# Editing a minibinder against a DUF3244 domain-containing protein

This site asks a binder to combine several kinds of chemistry: to pair with acidic side chains, hydrogen-bond to hydroxyl and backbone groups, and cover the hydrophobic residues among them. The target is a DUF3244 domain-containing protein from Bacteroidales, and the binder is an 81-residue minibinder that meets it through four strands.

Target sequence: MKKLLTIFLMIMAVAIQSFADETKTSPSTEKVGLDYKNSNQSVPTHRAPARIDLNVYYDAEAQIITVTYSGKADGDVYLYLNETLVDYDTEINTSFSLPSPTGLYRIEIITDNWTASGYLEL

Starting binder sequence: NEEVEEELILIILFRITFKVPEGTYLINFKIKIKVEVNKNGTIRIKITFKIAVYLVDENGDVYLLAIIRYTFEFEFDEDDQ

Computed backbone of the complex, before any changes:
Amino acid sequence: MKKLLTIFLMIMAVAIQSFADETKTSPSTEKVGLDYKNSNQSVPTHRAPARIDLNVYYDAEAQIITVTYSGKADGDVYLYLNETLVDYDTEINTSFSLPSPTGLYRIEIITDNWTASGYLEL
Amino acid sequence: NEEVEEELILIILFRITFKVPEGTYLINFKIKIKVEVNKNGTIRIKITFKIAVYLVDENGDVYLLAIIRYTFEFEFDEDDQ
């Protein structure tokens, strides 16, 4: 049994609680606006897809983009810099460390039923 | 069935850079550790490693060279010793 691994994980968990409990009052944090496109949508509805709890945040100090999502859909997330793919994930809840402090970033979240896109110009 | 009672997430991010004649290699490491404590006493730990490798040339253009991703999952009962 690896007691050292358990102790290490507990120490790391303490560090992440500070990060996860941090309020969004930091002046370096910016919310990225998203545009949505529904798959096979033929009729606009007042809220389709309403209630997609999807948010994208940019932390300028850390140079990190974070995607938060509380829904049930599975999807992929793509990060472009000047329209060149520079990162991706197969989980919608994810973070990206930005490889450049400048340029036009585009984030795209793709599920079976909807797609969300946002831009961040640095 | 199992319900998650408490969840802790640890994310470790760090970067290595080194210069070569064609530019700068940049390596982003992401380690995500998710600990779920279920109401039945089960503890589930998921560890995800992700490594992204880039070349940044003299003009500042970024080229993604590789993404490597591993996931490990472990499950323990609290009454185990």
């Amino acid at each position: 049994m690896k007691k050292l691994l358990t102790i290490f994980l507990m120490i790391m968990a303490v560090a992440i609680q500070s990060f996860a409990d941090e309020t969004k009052t930091s002046p370096s944090t910016e919310k990225v606006g998203l545009d949505y496109k529904n798959s096979n949508q033929s009729v606009p509805t007042h809220r389709a897809p309403a209630r997609i709890d999807l948010n994208v945040y940019y932390d300028a100090e850390a140079q990190i983009i974070t995607v938060t999502y509380s829904g049930k859909a599975d999807g992929d997330v793509y990060l472009y810099l000047n329209e060149t793919l520079v990162d991706y994930d197969t989980e919608i809840n994810t973070s990206f460390s930005l490889p450049s402090p400048t340029g036009l970033y585009r984030i795209e979240i793709i599920t079976d039923n909807w797609t969300a896109s946002g831009y961040l110009e640095l | 069935n199992e319900e998650v009672e408490e969840e802790l997430i640890l994310i470790i991010l760090f970067r290595i850079t080194f210069k070569v004649p064609e530019g700068t290699y940049l390596i982003n490491f992401k380690i995500k550790i998710k600990v779920e404590v279920n109401k039945n006493g089960t503890i589930r730990i998921k560890i995800t490693f992700k490594i992204a490798v880039y070349l940044v040339d003299e003009n500042g253009d970024v080229y993604l060279l590789a993404i490597i991703r591993y996931t490990f999952e472990f499950e323990f009962d609290e009454d185990d010793q």

All structures are predicted, and every binding outcome is computed from them rather than measured. Each design is made from the best design so far and compared with it, and its edits are carried forward only where stated. Residues belong to the binder unless identified as the target's.

## Design 1: R15K+K30G

The R15K+K30G form of the binder is predicted to grip the target about as tightly as the start. On strand 1, lysine keeps R15's hydrogen bond to the backbone of target L98. On strand 2, glycine gives up K30's hydrogen bonds to target T94 and the S95 backbone. New contacts, including a salt bridge from K32 to target D89, may compensate.

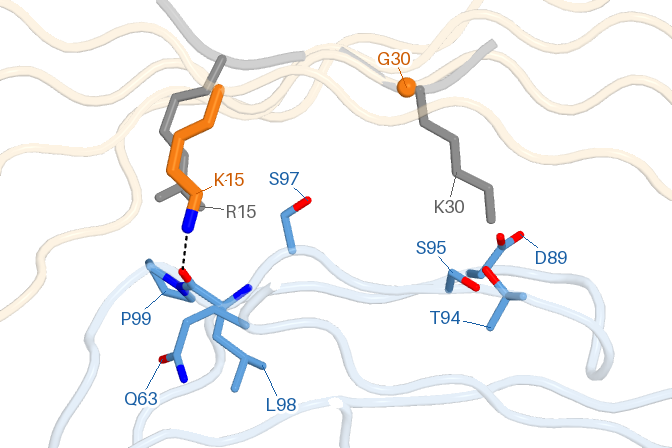
R15K+K30G near target T94, S95 and L98, with old side chains in gray, new ones in orange and target residues in blue. Dashes in these pictures mark polar contacts in a single prediction; only those that persist from model to model count as bonds in the text.

## Design 2: R15K+R69M

The R15K+R69M variant's predicted affinity is maintained. K15 again reaches the backbone of target L98. On strand 4, R69 forms salt bridges with target D89 and E91 and a hydrogen bond to target T90, whereas methionine rests against target Y88. Hydrophobic contact may offset the lost charge pairing.

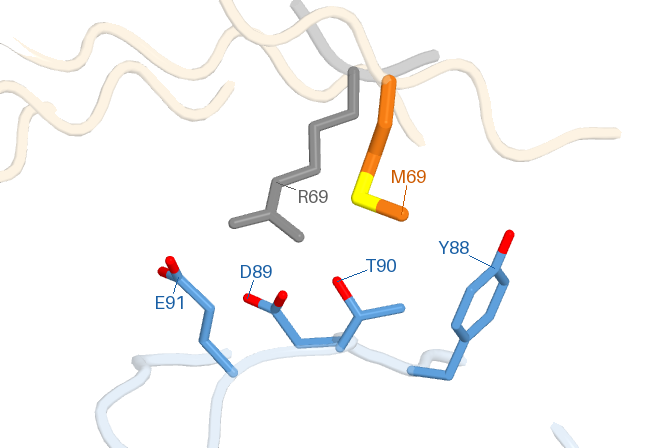
R69M beside target Y88, D89, T90 and E91.

## Design 3: L10W+I11M

Modeling suggests that, with L10W+I11M, the binder retains its affinity. Both edits lie on strand 1. L10 touches target A13, while the larger tryptophan meets target I16 in a shifted pose that also brings I33 against target M12. Position 11 only grazes target S95 with either side chain.

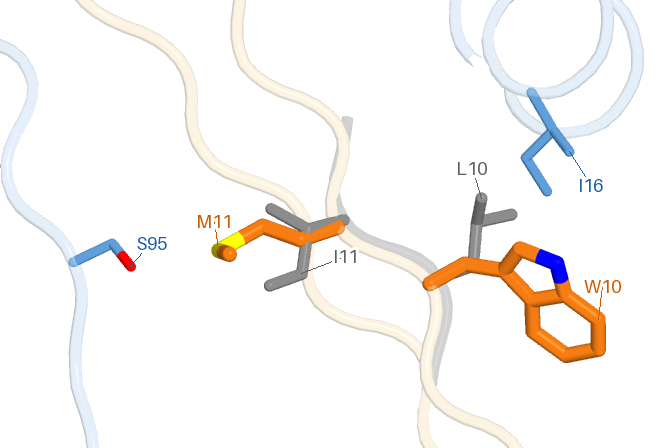
L10W+I11M near target I16 and S95, with the old binder laid onto the new pose.

## Design 4: Y54M+I67L

Once Y54M+I67L is introduced, predicted binding becomes far weaker. Before the edits, Y54 on strand 3 packs against target V86 and P99 and hydrogen-bonds to target D87 and the V86 backbone. I67 on strand 4 covers target D87 and Y88. The variant cannot be placed reliably. Losing tyrosine's ring and hydroxyl is a plausible cause, though I67L may contribute.

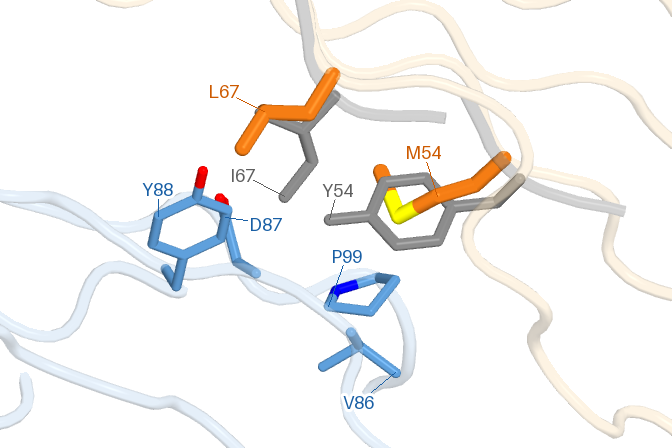
Y54M+I67L with target V86, D87, Y88 and P99.

## Design 5: L13E+K30L

The L13E+K30L variant is predicted to bind much like the best design so far. On strand 1, glutamate preserves L13's packing against target I64 and adds hydrogen bonds to target S95 and S97. Leucine at position 30 loses the hydrogen bonds to target T94 and S95, so gain and loss may cancel.

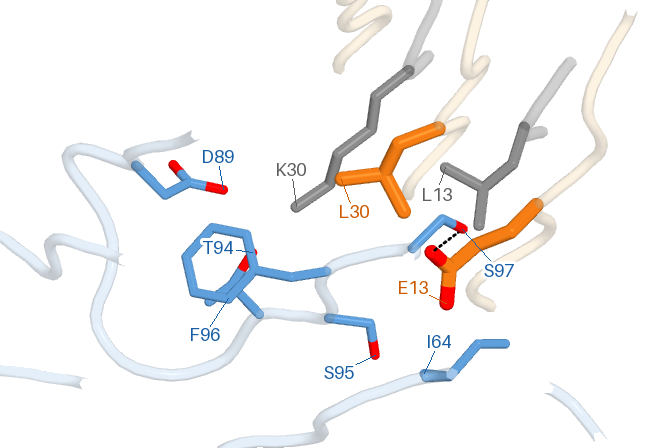
L13E+K30L among target I64, T94, S95 and S97.

## Design 6: R15A+L26F

Consider R15A+L26F, which greatly worsens predicted binding. Alanine has no side-chain donor to replace R15's hydrogen bond to the backbone of target L98. Phenylalanine adds bulk on strand 2, where L26 meets target P99. Either could be responsible, and the model offers no dependable pose to separate them.

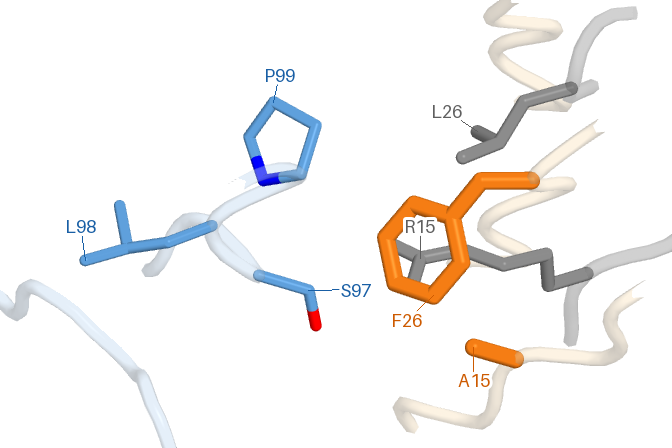
R15A+L26F with target S97, L98 and P99.

## Design 7: I12Y+I67Q

The I12Y+I67Q form is predicted to grip the target less tightly. Unlike I12, tyrosine reaches from strand 1 to target I16 and A20. Glutamine keeps I67's contact with target Y88 but not with target D87. The binder moves, and K30 loses its backbone hydrogen bond to target S95. These losses may outweigh the new packing.

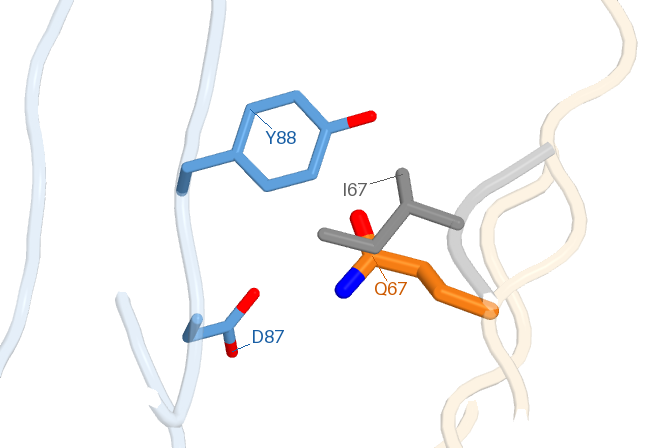
I67Q beside target D87 and Y88.

## Design 8: I9Q+K32E

The I9Q+K32E variant's computed affinity holds steady. Position 9 on strand 1 makes no lasting target contact before or after. Reversing the charge at position 32 on strand 2 removes the salt bridge to target E91, so that pairing appears dispensable here.

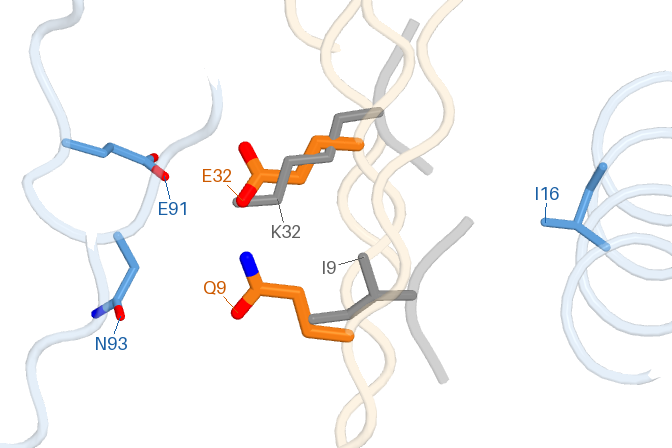
I9Q+K32E with target I16, E91 and N93.

## Design 9: I9V+I33Y

Modeling suggests that the binder keeps its affinity after I9V+I33Y. Although the pose changes, neither position 9 nor position 33 on strand 2 engages the target consistently in either design, which fits the neutral result.

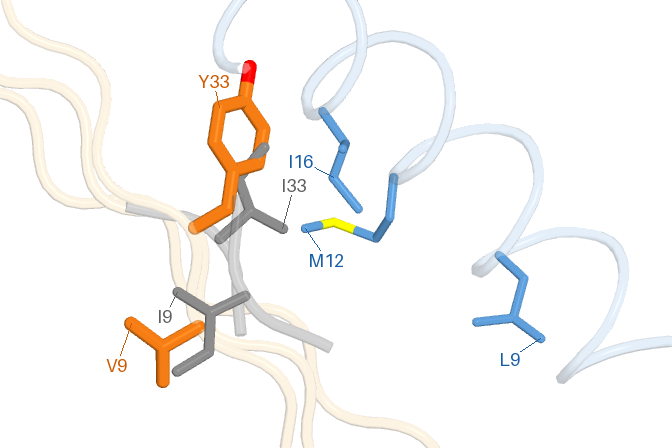
I9V+I33Y with target L9, M12 and I16.

## Design 10: I9M+K50W

Once I9M+K50W is introduced, predicted binding becomes tighter. On strand 3, K50's salt bridge to target D87 and backbone hydrogen bond to target Y88 give way to tryptophan packing across target Y88 and D89. A broad ring plausibly suits this partly aromatic surface. Position 9, previously unengaged, now meets target N93.

The binder also resettles: I11 meets target T94, K32 pairs with target D89 in place of R69, and K34 pairs with target E91. Neither edit can take sole credit, and both are carried forward.

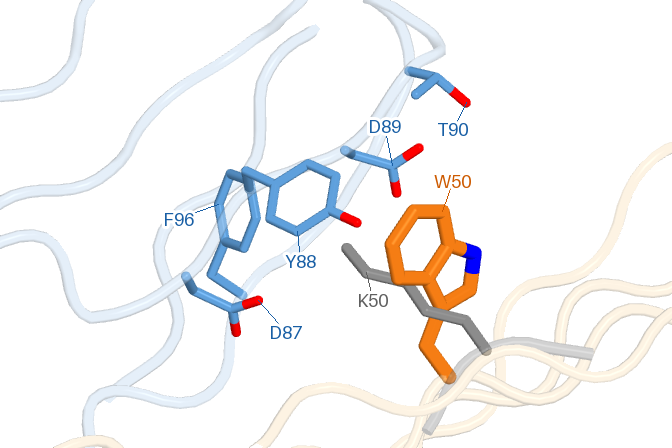
K50W near target D87, Y88 and D89.

## Design 11: R15Y+I67F

The R15Y+I67F variant is a weaker predicted binder than the best design so far. Tyrosine loses R15's hydrogen bond to the backbone of target L98. Phenylalanine touches target Y88 but gives up target D87, and W50 comes off target Y88, suggesting that the binder's rings compete for space.

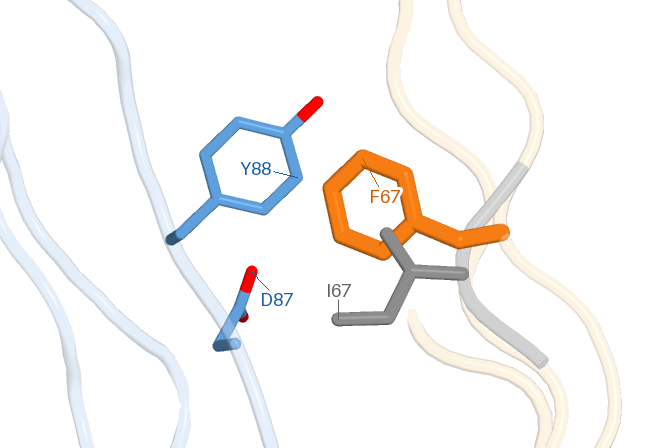
I67F beside target D87 and Y88.

## Design 12: R15Q+Y54E

The R15Q+Y54E variant's predicted affinity falls sharply. Glutamine fails to keep the bond to target L98. Glutamate still touches target P99, but loses Y54's hold on target V86 and puts negative charge near target D87, where repulsion is likely. N28 also loses its hydrogen bond to the backbone of target S97.

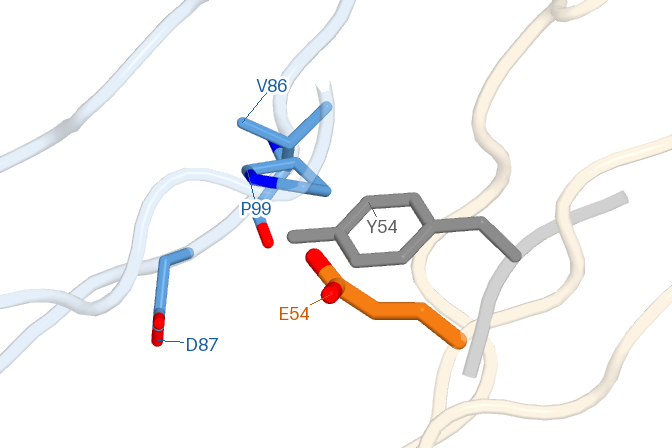
Y54E near target V86, D87 and P99.

## Design 13: I11F+K30P

Modeling suggests that, with I11F+K30P, the binder loses much of its affinity. Phenylalanine extends I11's packing on target T94 to include S95, but proline removes K30's links to target D89, T94 and S95. In the altered pose, W50 leaves target Y88 and D89. Since earlier designs tolerate glycine and leucine at position 30, distortion of the strand by proline is a likely explanation.

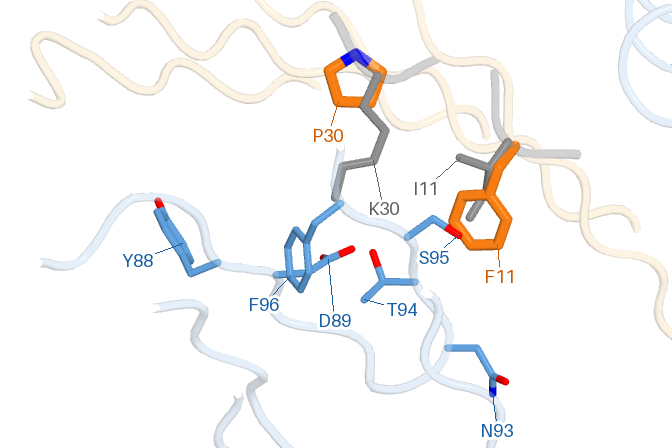
I11F+K30P among target Y88, D89, T94 and S95.

## Design 14: Y54L+L64A

Consider Y54L+L64A, which makes modeled binding far worse. Y54 and L64, the latter on strand 4, both cover target V86 in the best design so far. The variant has no trustworthy pose, but its smaller side chains probably leave this hydrophobic patch underfilled, and leucine lacks tyrosine's hydroxyl.

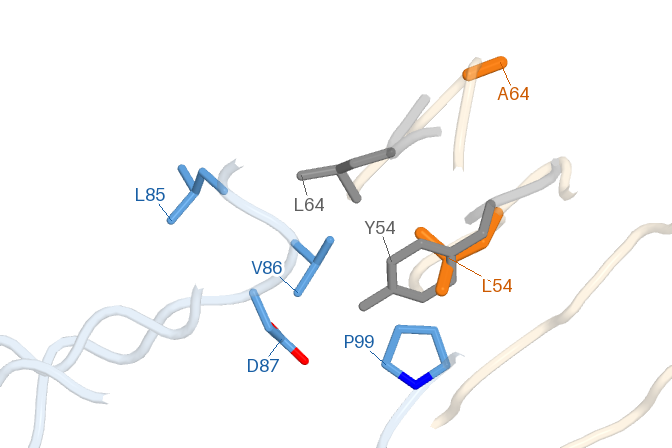
Y54L+L64A laid onto the earlier design's pose, near target L85, V86, D87 and P99.

## Design 15: K32F+Y54A

The K32F+Y54A form is predicted to grip the target far less tightly. Phenylalanine cannot make K32's salt bridges to target D89 and E91, and alanine removes the ring that spans target V86 and P99. No reliable pose emerges. The earlier tolerance of K32E points, indirectly, toward Y54A as the larger cost.

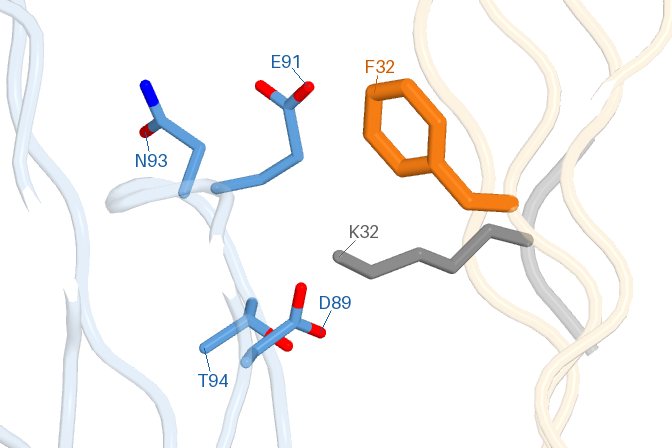
K32F with target D89, E91, N93 and T94.

## Design 16: L64I+R69M

The L64I+R69M variant's computed affinity decreases. Isoleucine, like leucine, lies against target V86, while methionine loses R69's hydrogen bond to target T90. Unlike in design 2, M69 finds no packing in return. That may explain the difference, although isoleucine's shape could also matter.

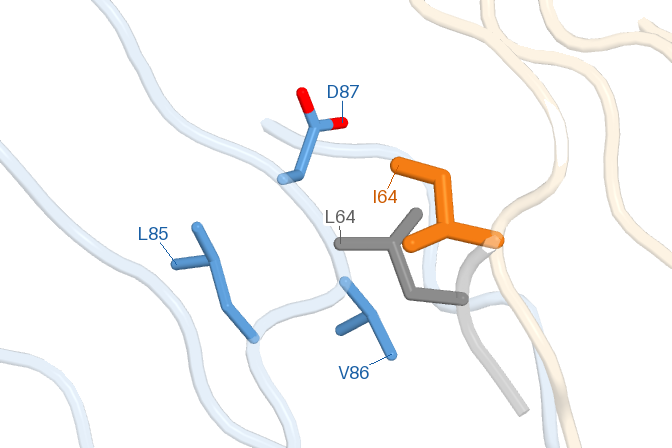
L64I beside target L85, V86 and D87.

## Design 17: L26V+Y54D

Modeling suggests a large loss of affinity upon L26V+Y54D. Valine meets target P99 more fully than L26 does, but the short aspartate only brushes target V86 and P99 and loses Y54's backbone hydrogen bond. N28 lets go of target S97, and K34 of target E91. New contacts from W50, V62 and L64 apparently cannot make up the deficit.

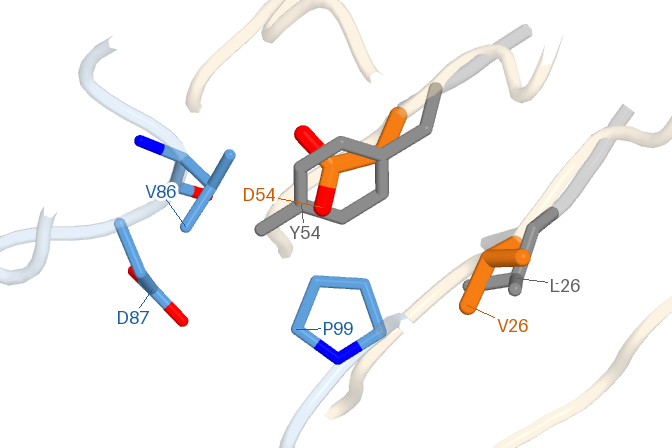
L26V+Y54D near target V86, D87 and P99.

## Design 18: L13H+K32R

Once L13H+K32R is introduced, the binder is expected to bind more tightly. Histidine keeps L13's contact with target I64, adds packing against target S95 and F96, and hydrogen-bonds to target S95. Arginine keeps K32's salt bridge to target D89, trades the one to target E91 for packing, and hydrogen-bonds to target T94.

Nearby, R15 gains a hydrogen bond to target S97, while M9 eases away from target N93. Flat, polar side chains seem to suit this hydroxyl-rich strand, though each edit's share is unknown. Both are carried forward.

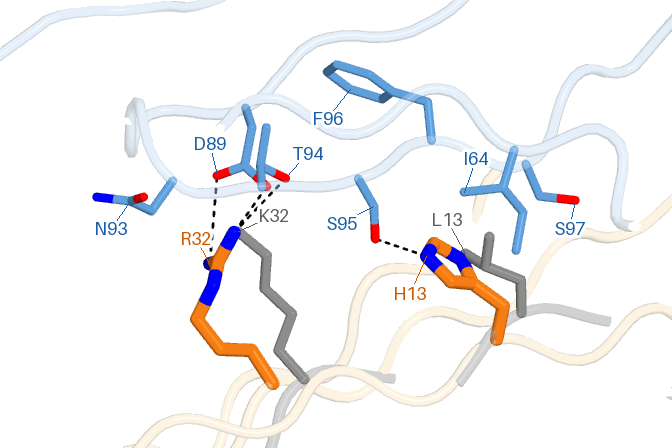
L13H+K32R among target I64, D89, T94, S95 and F96.

## Design 19: M9I+Q81N

The M9I+Q81N variant is about level with the best design so far in predicted binding. M9 only skims target N93, and the restored isoleucine makes no lasting contact. Neither glutamine nor asparagine engages the target from the terminal loop. Methionine at position 9 therefore appears unnecessary in this background.

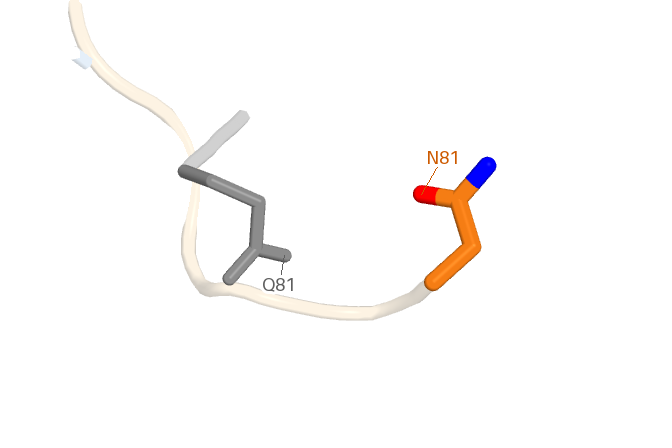
Q81N with the old binder laid onto the new pose and no target residue close enough to draw.

## The best design overall

Design 18, which carries I9M+L13H+K32R+K50W, is the best overall. It is predicted to bind better than the start, and its interface is modeled with confidence.

Final binder sequence: NEEVEEELMLIIHFRITFKVPEGTYLINFKIRIKVEVNKNGTIRIKITFWIAVYLVDENGDVYLLAIIRYTFEFEFDEDDQ

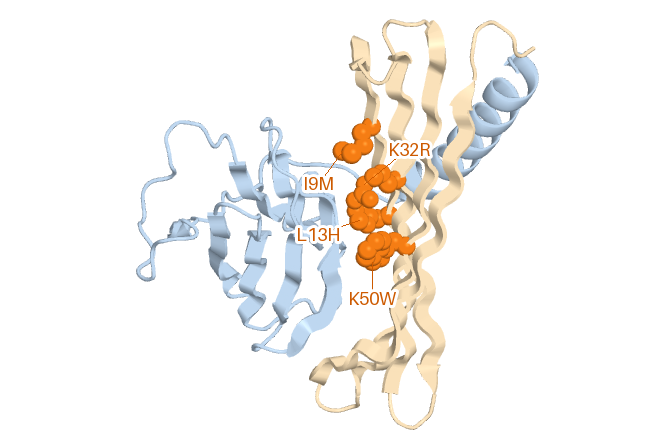
The whole final complex, with the target in pale blue, the binder in pale orange and side chains that differ from the start as orange spheres.

## What this target wants from a binder

The predictions most consistently favor tyrosine at position 54, covering target V86 and P99 and hydrogen-bonding to the target backbone, with hydrophobic L26, V62 and L64 around it. Every design that replaces it fares far worse, although each includes a second edit.

They also favor a broad aromatic ring at position 50 and isoleucine at 67 over target Y88. Along target T94 to L98, they favor histidine at 13 for combined packing and hydrogen bonding, and a long basic donor, arginine or lysine, at 15, with N28 adding a backbone hydrogen bond. Basic residues at 30, 32 and 34 complement target D89 and E91, and R69 reaches target T90, though individual salt bridges can be expendable.

The predictions argue against small, aliphatic or acidic replacements at 54, proline at 30, and losing the backbone bond from 15. More tentatively, they disfavor glutamine or phenylalanine at 67 and replacing leucine at 64.